Engineer: The target is MraZ, a transcriptional regulator from Bacteroidota. Its site is mostly strands, with adjoining loops and a little helix.

Target sequence: MVKFIGEYTAKVDDKGRLILPSPFKAAILPGGDLRLVIKKDLFSDCLEMYTYEEWAKESEQVKSRLNFFNRDHSRFWREYMRDRATVEPDEKLGRISVPKRLLEQIGVGKEVVFAGNDHKIEIWAKEAFDNNKLNDSDYLTLAENILG

Starting minibinder, 71 residues: GLEEVKAEIDRLEPILERLYARSDYLDENASSREERAEYKRLTERLYEIAFRLFRLDDIREELEAEIRENQ

Predicted complex (target, then binder):
Amino acid sequence: MVKFIGEYTAKVDDKGRLILPSPFKAAILPGGDLRLVIKKDLFSDCLEMYTYEEWAKESEQVKSRLNFFNRDHSRFWREYMRDRATVEPDEKLGRISVPKRLLEQIGVGKEVVFAGNDHKIEIWAKEAFDNNKLNDSDYLTLAENILG
Amino acid sequence: GLEEVKAEIDRLEPILERLYARSDYLDENASSREERAEYKRLTERLYEIAFRLFRLDDIREELEAEIRENQ
């Protein structure tokens, strides 16, 4: 079971190429499948990146709740699959080529943050990541509401 | 040419690998002002070399594609 923890600032070149942080590359190498599935998060200004194995597990759970004879369920599934991309870091450099369209959707300039979120990696424009931080008071309130 | 591009890639890759190893060490262990300054300088050089390698890979792929089309 692969887990991602840590926050790493990285630069993006003029063609949308990035280097996957070394700890994240090290986490996926032993599994032998380096493919990562990427899609923009619906609610946040970030991309979400999953190992292929984790994406397959999550998508199967979603798919198992659907009745494909139901038109709304079929429409949902089409949108669920829309705009996903697969990337694969090379073993030597950790280079990944993120489609520029996806980077543009989250407002990436020259820098991104890769943020580990346990079972997935998030990619944020650097400024958006920094601006998305809750102050301590709001975080405490949210935590009490959820865990309380 | 292709051989010259491949040779430069072969020269730069181990340099980048060493910079990554030092960068990871400093990220985990830097505590002094000198070590934090080294980390900053090293990170800039790391991306310089990485982006150079990205460009060299592009050129290598173009040259290899040309050779295949002419065969």

Analyst: The binder faces that site with helices 1 and 2. Every structure and effect on binding here is computed rather than measured. Each step mutates the template, meaning the best design so far.

Engineer: Is Glu13Leu/Leu53Ile bad news for binding?

Analyst: No, it's predicted good news, and becomes the template. On helix 1, Glu13's salt bridge to target Lys92 gives way to leucine packing against Lys92 and Leu93. On helix 2, Ile53 keeps the contact with target Leu93. Nonpolar cover may suit this loop, though neither mutation is isolated.

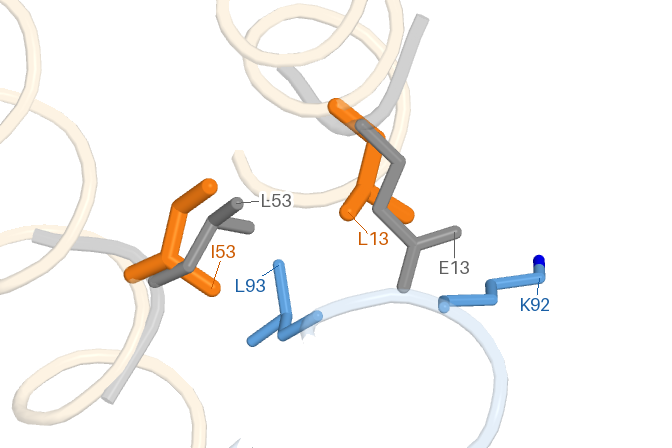
Glu13Leu/Leu53Ile beside target Lys92 and Leu93, with old side chains gray, new ones orange and target residues blue. Dashes in these pictures mark polar contacts in a single prediction; the text follows the consensus of the predictions, so the two can differ.

Engineer: Would Asp27His bind better or worse than the template?

Analyst: Better, by prediction, so it stays. Asp27 on helix 1 only grazes target Tyr8. Histidine rests against that ring and hydrogen-bonds to the backbone of target Glu7, plausibly because it offers both a flat face and a donor.

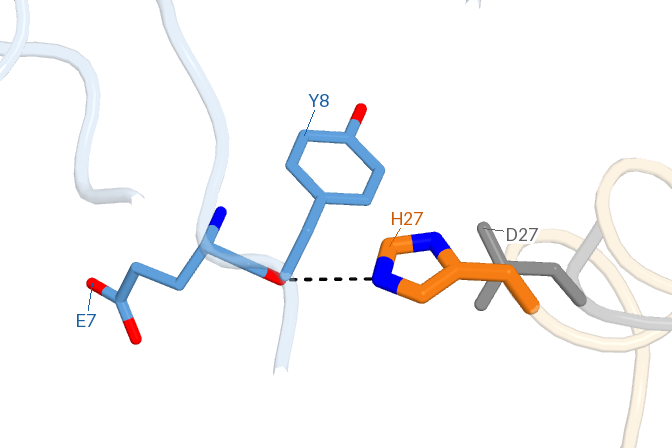
Asp27His with target Glu7 and Tyr8.

Engineer: Does Tyr47Phe/Phe54Trp strengthen or weaken the complex?

Analyst: It weakens the modelled complex and is dropped. Both helix 2 rings keep their partners, with Phe47 adding target Ile19 and Trp54 adding target Leu18. Binder Leu13, however, loses target Leu93.

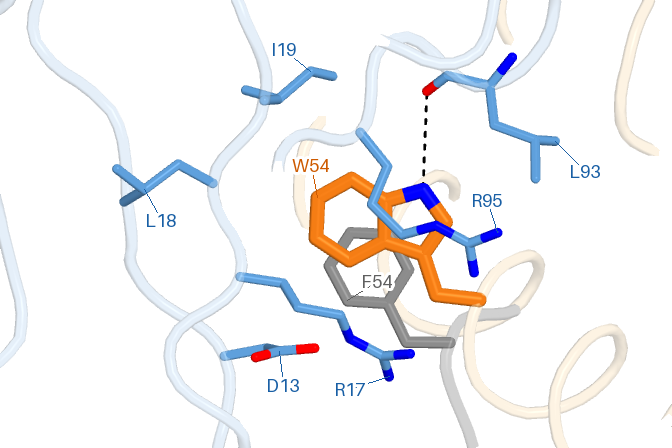
Phe54Trp among target Asp13, Arg17, Leu18, Ile19, Leu93 and Arg95.

Engineer: Is Phe54Trp alone something I'd regret ordering?

Analyst: Probably; predicted binding gets worse, so Phe54 stays. Phenylalanine nestles among target Asp13, Arg17, Ile19, Leu93 and Arg95. Tryptophan reaches target Leu18, but both it and binder Leu13 lose target Leu93, and binder Asp57 loses its salt bridge to target Arg95. Despite some new packing elsewhere, the larger ring seems to unsettle its neighbours.

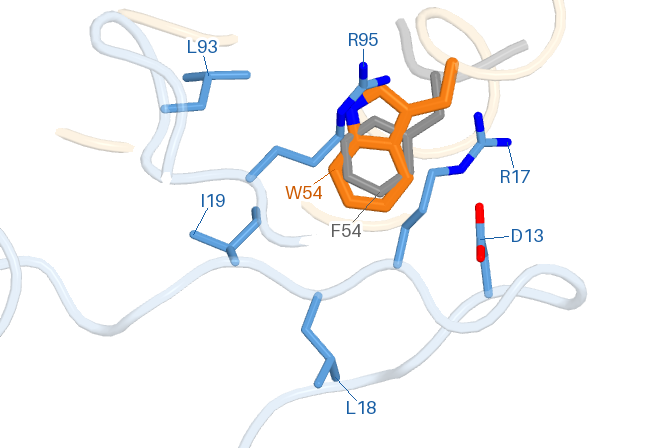
Phe54Trp with target Asp13, Arg17, Leu18, Ile19, Leu93 and Arg95.

Engineer: How does binding shift, if at all, with Tyr47Gln?

Analyst: Downward in the prediction, so Tyr47 remains. Its ring lies across target Ala10 and Lys11. Glutamine still touches Lys11 and hydrogen-bonds to its backbone, but gives up Ala10, while binder Ala50 replaces Tyr20 against target Ile19. The hydrogen bond apparently cannot repay the lost ring surface.

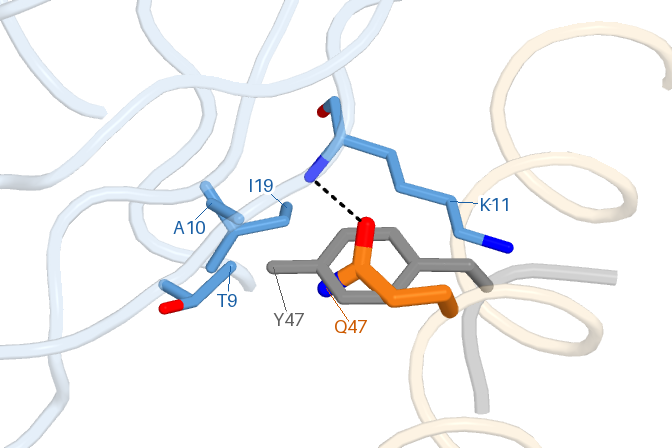
Tyr47Gln beside target Thr9, Ala10, Lys11 and Ile19.

Engineer: Is Ile53Met/Phe54Val bad news?

Analyst: Yes, predicted binding is far worse, and the template stands. Met53 still meets target Leu93, but Val54 retains only target Arg17 and Arg95, losing Asp13, Ile19 and Leu93. Other contacts rearrange too. Valine is probably too small here, though methionine may share the blame.

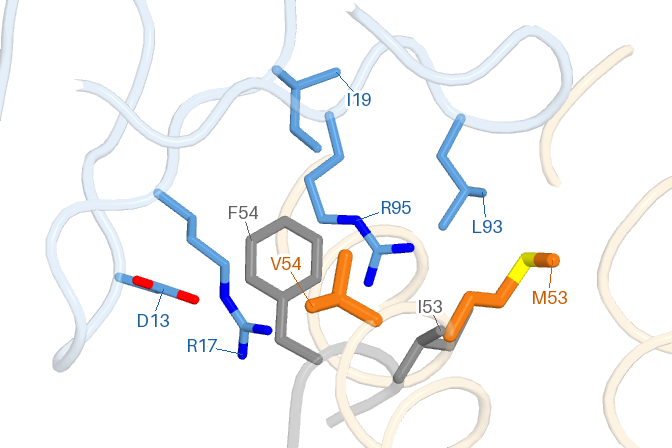
Ile53Met/Phe54Val with target Asp13, Arg17, Ile19, Leu93 and Arg95.

Engineer: Would Phe51Lys bind better or worse?

Analyst: Far worse in the model, so it's discarded. Phe51 on helix 2 covers target Lys11, Val12 and Asp13, whereas lysine finds no lasting partner. This strand seems to favor a broad nonpolar face over a flexible, charged chain.

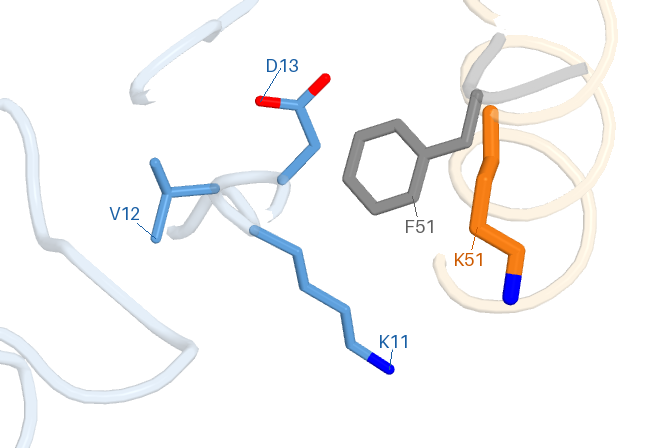
Phe51Lys beside target Lys11, Val12 and Asp13.

Engineer: Does Asp24Ser/Asp57Glu strengthen or weaken the complex?

Analyst: It's predicted to weaken it, and isn't kept. Asp24 on helix 1 hydrogen-bonds to target Ser22, which the shorter serine hardly reaches. Glu57 on helix 2 preserves the bridge to target Arg95. Binder Tyr20 gains hydrogen bonds to the backbone of target Leu20 and Ser22, evidently without compensating.

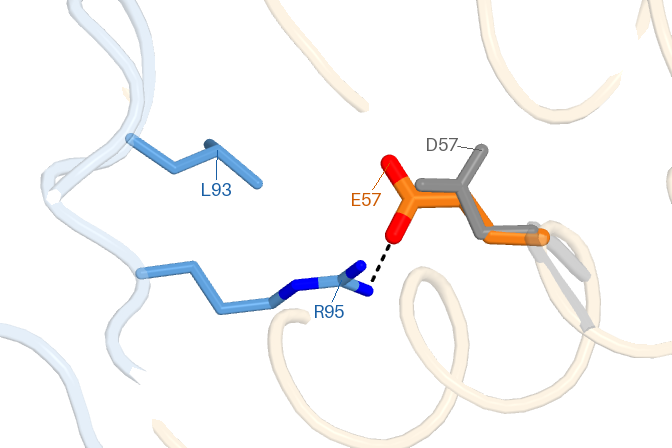
Asp57Glu with target Leu93 and Arg95.

Engineer: Would I regret ordering Glu44Asp/Phe54Asp?

Analyst: Probably; expected binding falls sharply, and the template holds. No reliable placement emerges, so the new contacts are unknown. Shortening Glu44 on helix 2 could strain its salt bridge to target Lys11, while Asp54 puts a small charge where a well-packed ring sat.

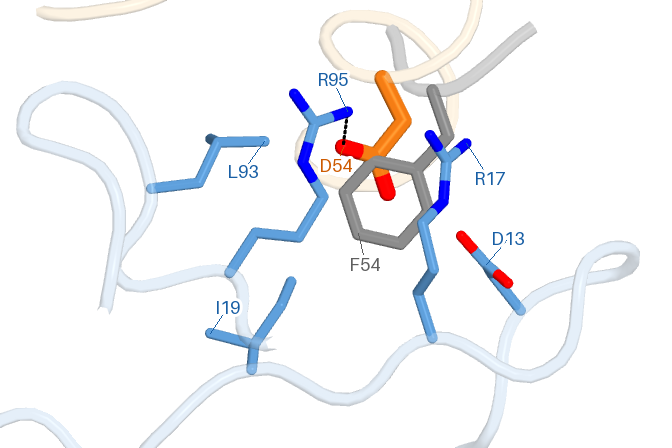
Phe54Asp with target Asp13, Arg17, Ile19, Leu93 and Arg95.

Engineer: How does binding shift with Glu17Tyr/Tyr20Gln?

Analyst: Upward, as computed, making this the template. On helix 1, Glu17 has no stable partner, but Tyr17 lies against target Lys92 and hydrogen-bonds to its backbone. Gln20 trades tyrosine's packing on target Ile19 for glancing contact with Ile19 and Leu93. Tyr17 looks useful, but the pair's effects aren't separated.

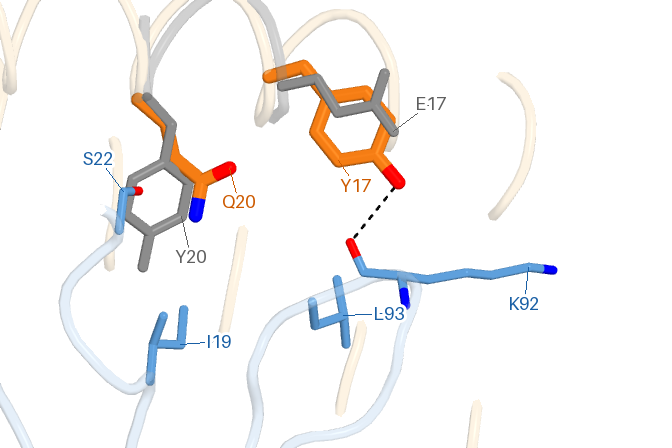
Glu17Tyr/Tyr20Gln with target Ile19, Ser22, Lys92 and Leu93.

Engineer: Is Glu35Gln/Asp57Glu bad news?

Analyst: Neither good nor bad, by prediction, so the template is unchanged. Position 35 on helix 2 makes no sustained contact either way. Glu57 keeps the bridge to target Arg95 but approaches target Asp90, and binder Arg60 nears target Lys92. These like-charge pairings bring no evident net penalty.

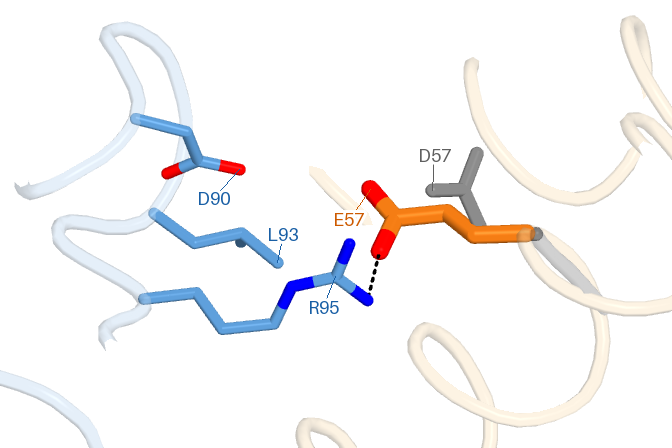
Asp57Glu beside target Asp90, Leu93 and Arg95.

Engineer: Would Leu13Asp/Phe51Lys bind better or worse than the template?

Analyst: Far worse, the prediction says, and it's dropped. The binder has no dependable docking position. Charges replace Leu13's packing against target Lys92 and Leu93, and Phe51's along the target strand. Phe51Lys is already very damaging alone, so Asp13's share in this binder's decline is unclear.

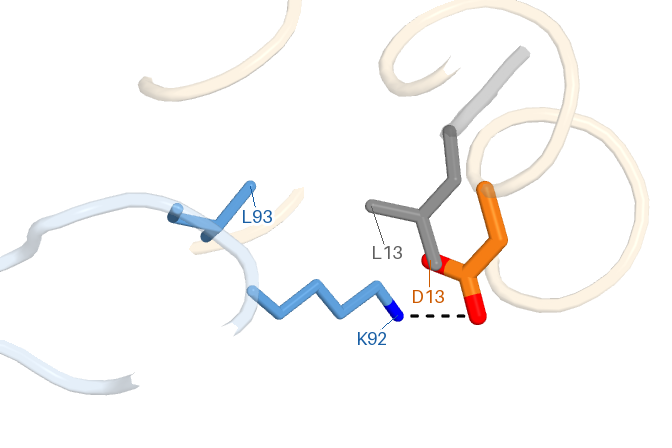
Leu13Asp with target Lys92 and Leu93.

Engineer: Does His27Tyr/Tyr47Trp strengthen or weaken the complex?

Analyst: It weakens the predicted complex, so neither carries forward. Tyr27 keeps histidine's contacts and adds packing against target Glu7. Trp47 still covers target Ala10 and Lys11, and binder Glu44 no longer sits near the like-charged target Glu111. These contacts don't explain the loss.

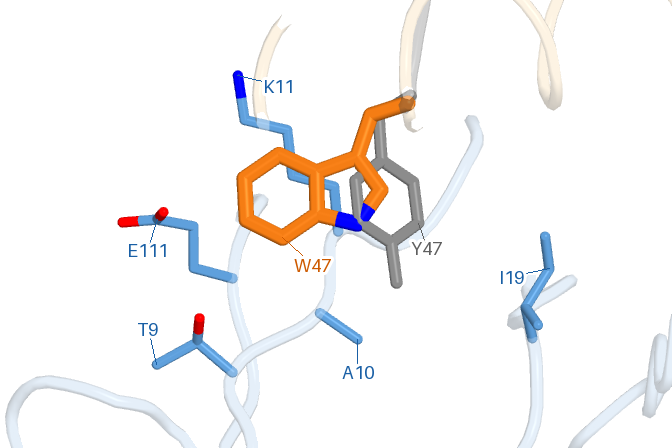
Tyr47Trp with target Thr9, Ala10, Lys11, Ile19 and Glu111.

Engineer: Is Leu46Ala an order I'd regret?

Analyst: Not really; modelled binding is about the same, and the template keeps leucine. Leu46 on helix 2 merely brushes target Ile19. Alanine loses that touch, which presumably contributes little.

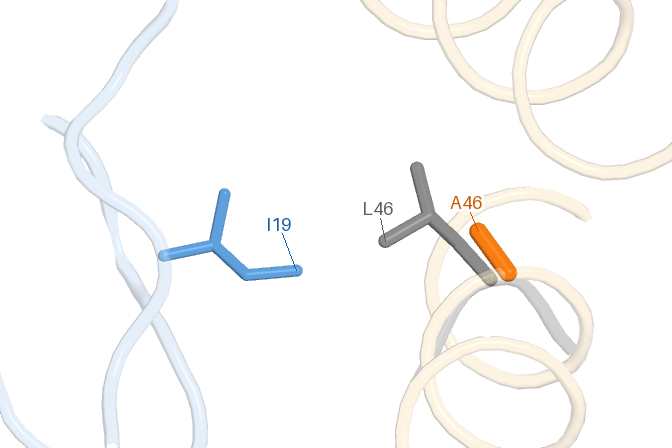
Leu46Ala beside target Ile19.

Engineer: Does binding shift with Pro14Arg/Asp57Glu?

Analyst: Not appreciably in the prediction, and the pair isn't adopted. Neither residue at 14, on helix 1, holds onto the target. Glu57 again bridges to target Arg95 near Asp90. Binder Leu16 gains target Leu93, while binder Asp24 loses its hydrogen bond to target Ser22, suggesting that bond isn't indispensable.

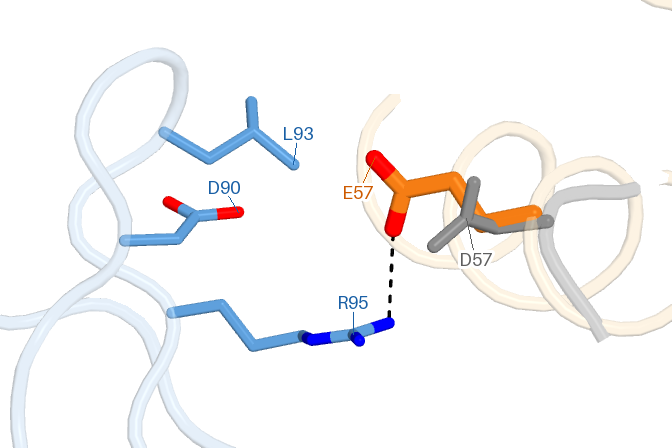
Asp57Glu with target Asp90, Leu93 and Arg95.

Engineer: Is Ile53Val bad news?

Analyst: No, it's predicted to be about neutral, and Ile53 stays. Valine is a carbon smaller yet still meets target Leu93, so either branched side chain seems sufficient.

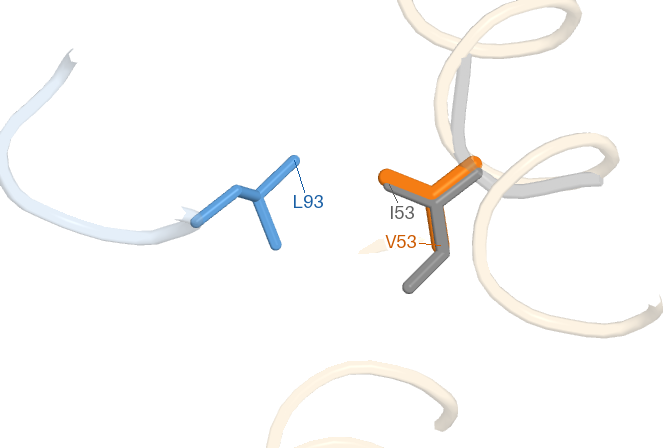
Ile53Val beside target Leu93.

Engineer: Would Asp57Asn/Asp58Lys bind better or worse?

Analyst: Far worse, as modelled, so it's rejected. No trustworthy bound arrangement appears. In the template, these helix 2 acids form salt bridges, Asp57 with target Arg95 and Asp58 with target Lys15 and Arg17. Neutralizing one and reversing the other likely turns attraction into repulsion.

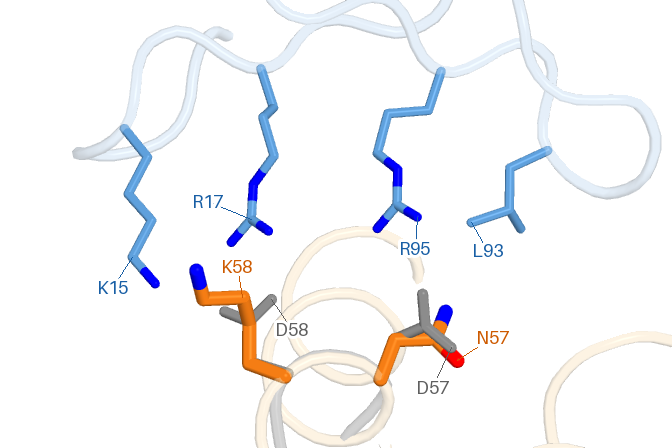
Asp57Asn/Asp58Lys laid onto the earlier design's pose, with target Lys15, Arg17, Leu93 and Arg95.

Engineer: Does Leu46Phe strengthen or weaken the complex?

Analyst: It strengthens the computed complex and joins the template. Phenylalanine settles against target Ile19, which leucine only skims. Since alanine changes little, the gain probably comes from a side chain large enough to span the gap.

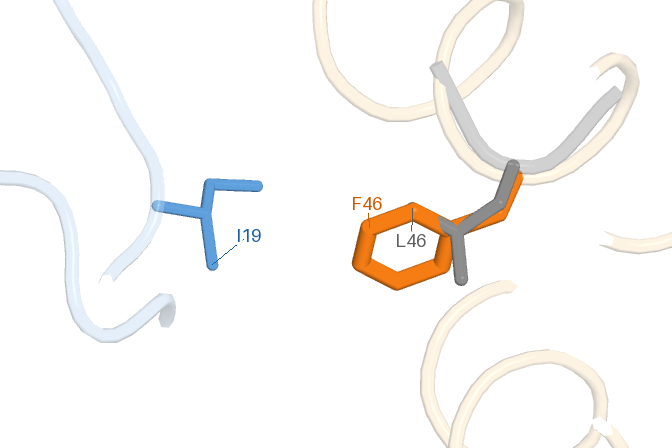
Leu46Phe beside target Ile19.

Engineer: Would I regret ordering His27Phe/Asp58Asn?

Analyst: Probably; predicted binding is far worse, and the template stands. Phe27 still touches target Tyr8 but cannot hydrogen-bond to Glu7's backbone. Asn58 exchanges the salt bridges to target Lys15 and Arg17 for a hydrogen bond to Arg17. Either loss could matter, and easing binder Glu44's approach to target Glu111 doesn't rescue it.

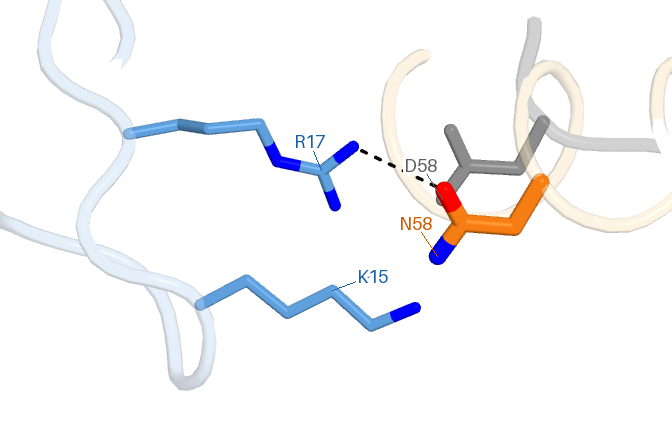
Asp58Asn with target Lys15 and Arg17.

Engineer: Which design comes out best overall?

Analyst: The one carrying Glu13Leu/Glu17Tyr/Tyr20Gln/Asp27His/Leu46Phe/Leu53Ile. It's predicted to bind far better than the start, with a confidently modelled interface.

Final sequence: GLEEVKAEIDRLLPILYRLQARSDYLHENASSREERAEYKRLTERFYEIAFRIFRLDDIREELEAEIRENQ

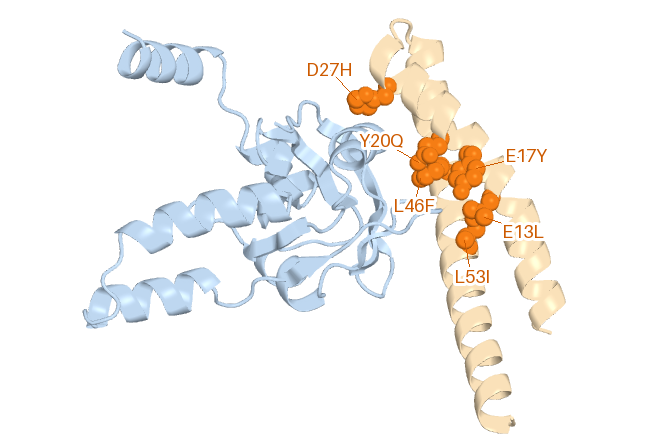
The whole final complex, with the target pale blue, the binder pale orange and side chains that differ from the start as orange spheres.

Engineer: So what does this target want from a binder?

Analyst: The predictions favor an aromatic face on helix 2: Phe46 against target Ile19, Tyr47 and Phe51 along the target strand from Ala10 to Asp13, and Phe54 among target Asp13, Arg17, Ile19, Leu93 and Arg95. Isoleucine or valine at 53 serves for target Leu93. Beside that face they favor acids, with Asp58 meeting target Lys15 and Arg17, and aspartate or probably glutamate at 57 meeting target Arg95. Binder Glu44 also pairs with target Lys11.

On helix 1, they favor rings that both pack and hydrogen-bond to backbone: Tyr17 at target Lys92, and His27 at target Glu7 and Tyr8. Binder Gln20 and Asp24 offer hydrogen bonds to target Ser22 in the final model.

They argue against tryptophan at 54, lysine at 51 and glutamine at 47. On the less direct evidence of paired mutations, they also disfavor a small or charged residue at 54, and removing the negative charge at 57 and 58 that faces the target's basic patch.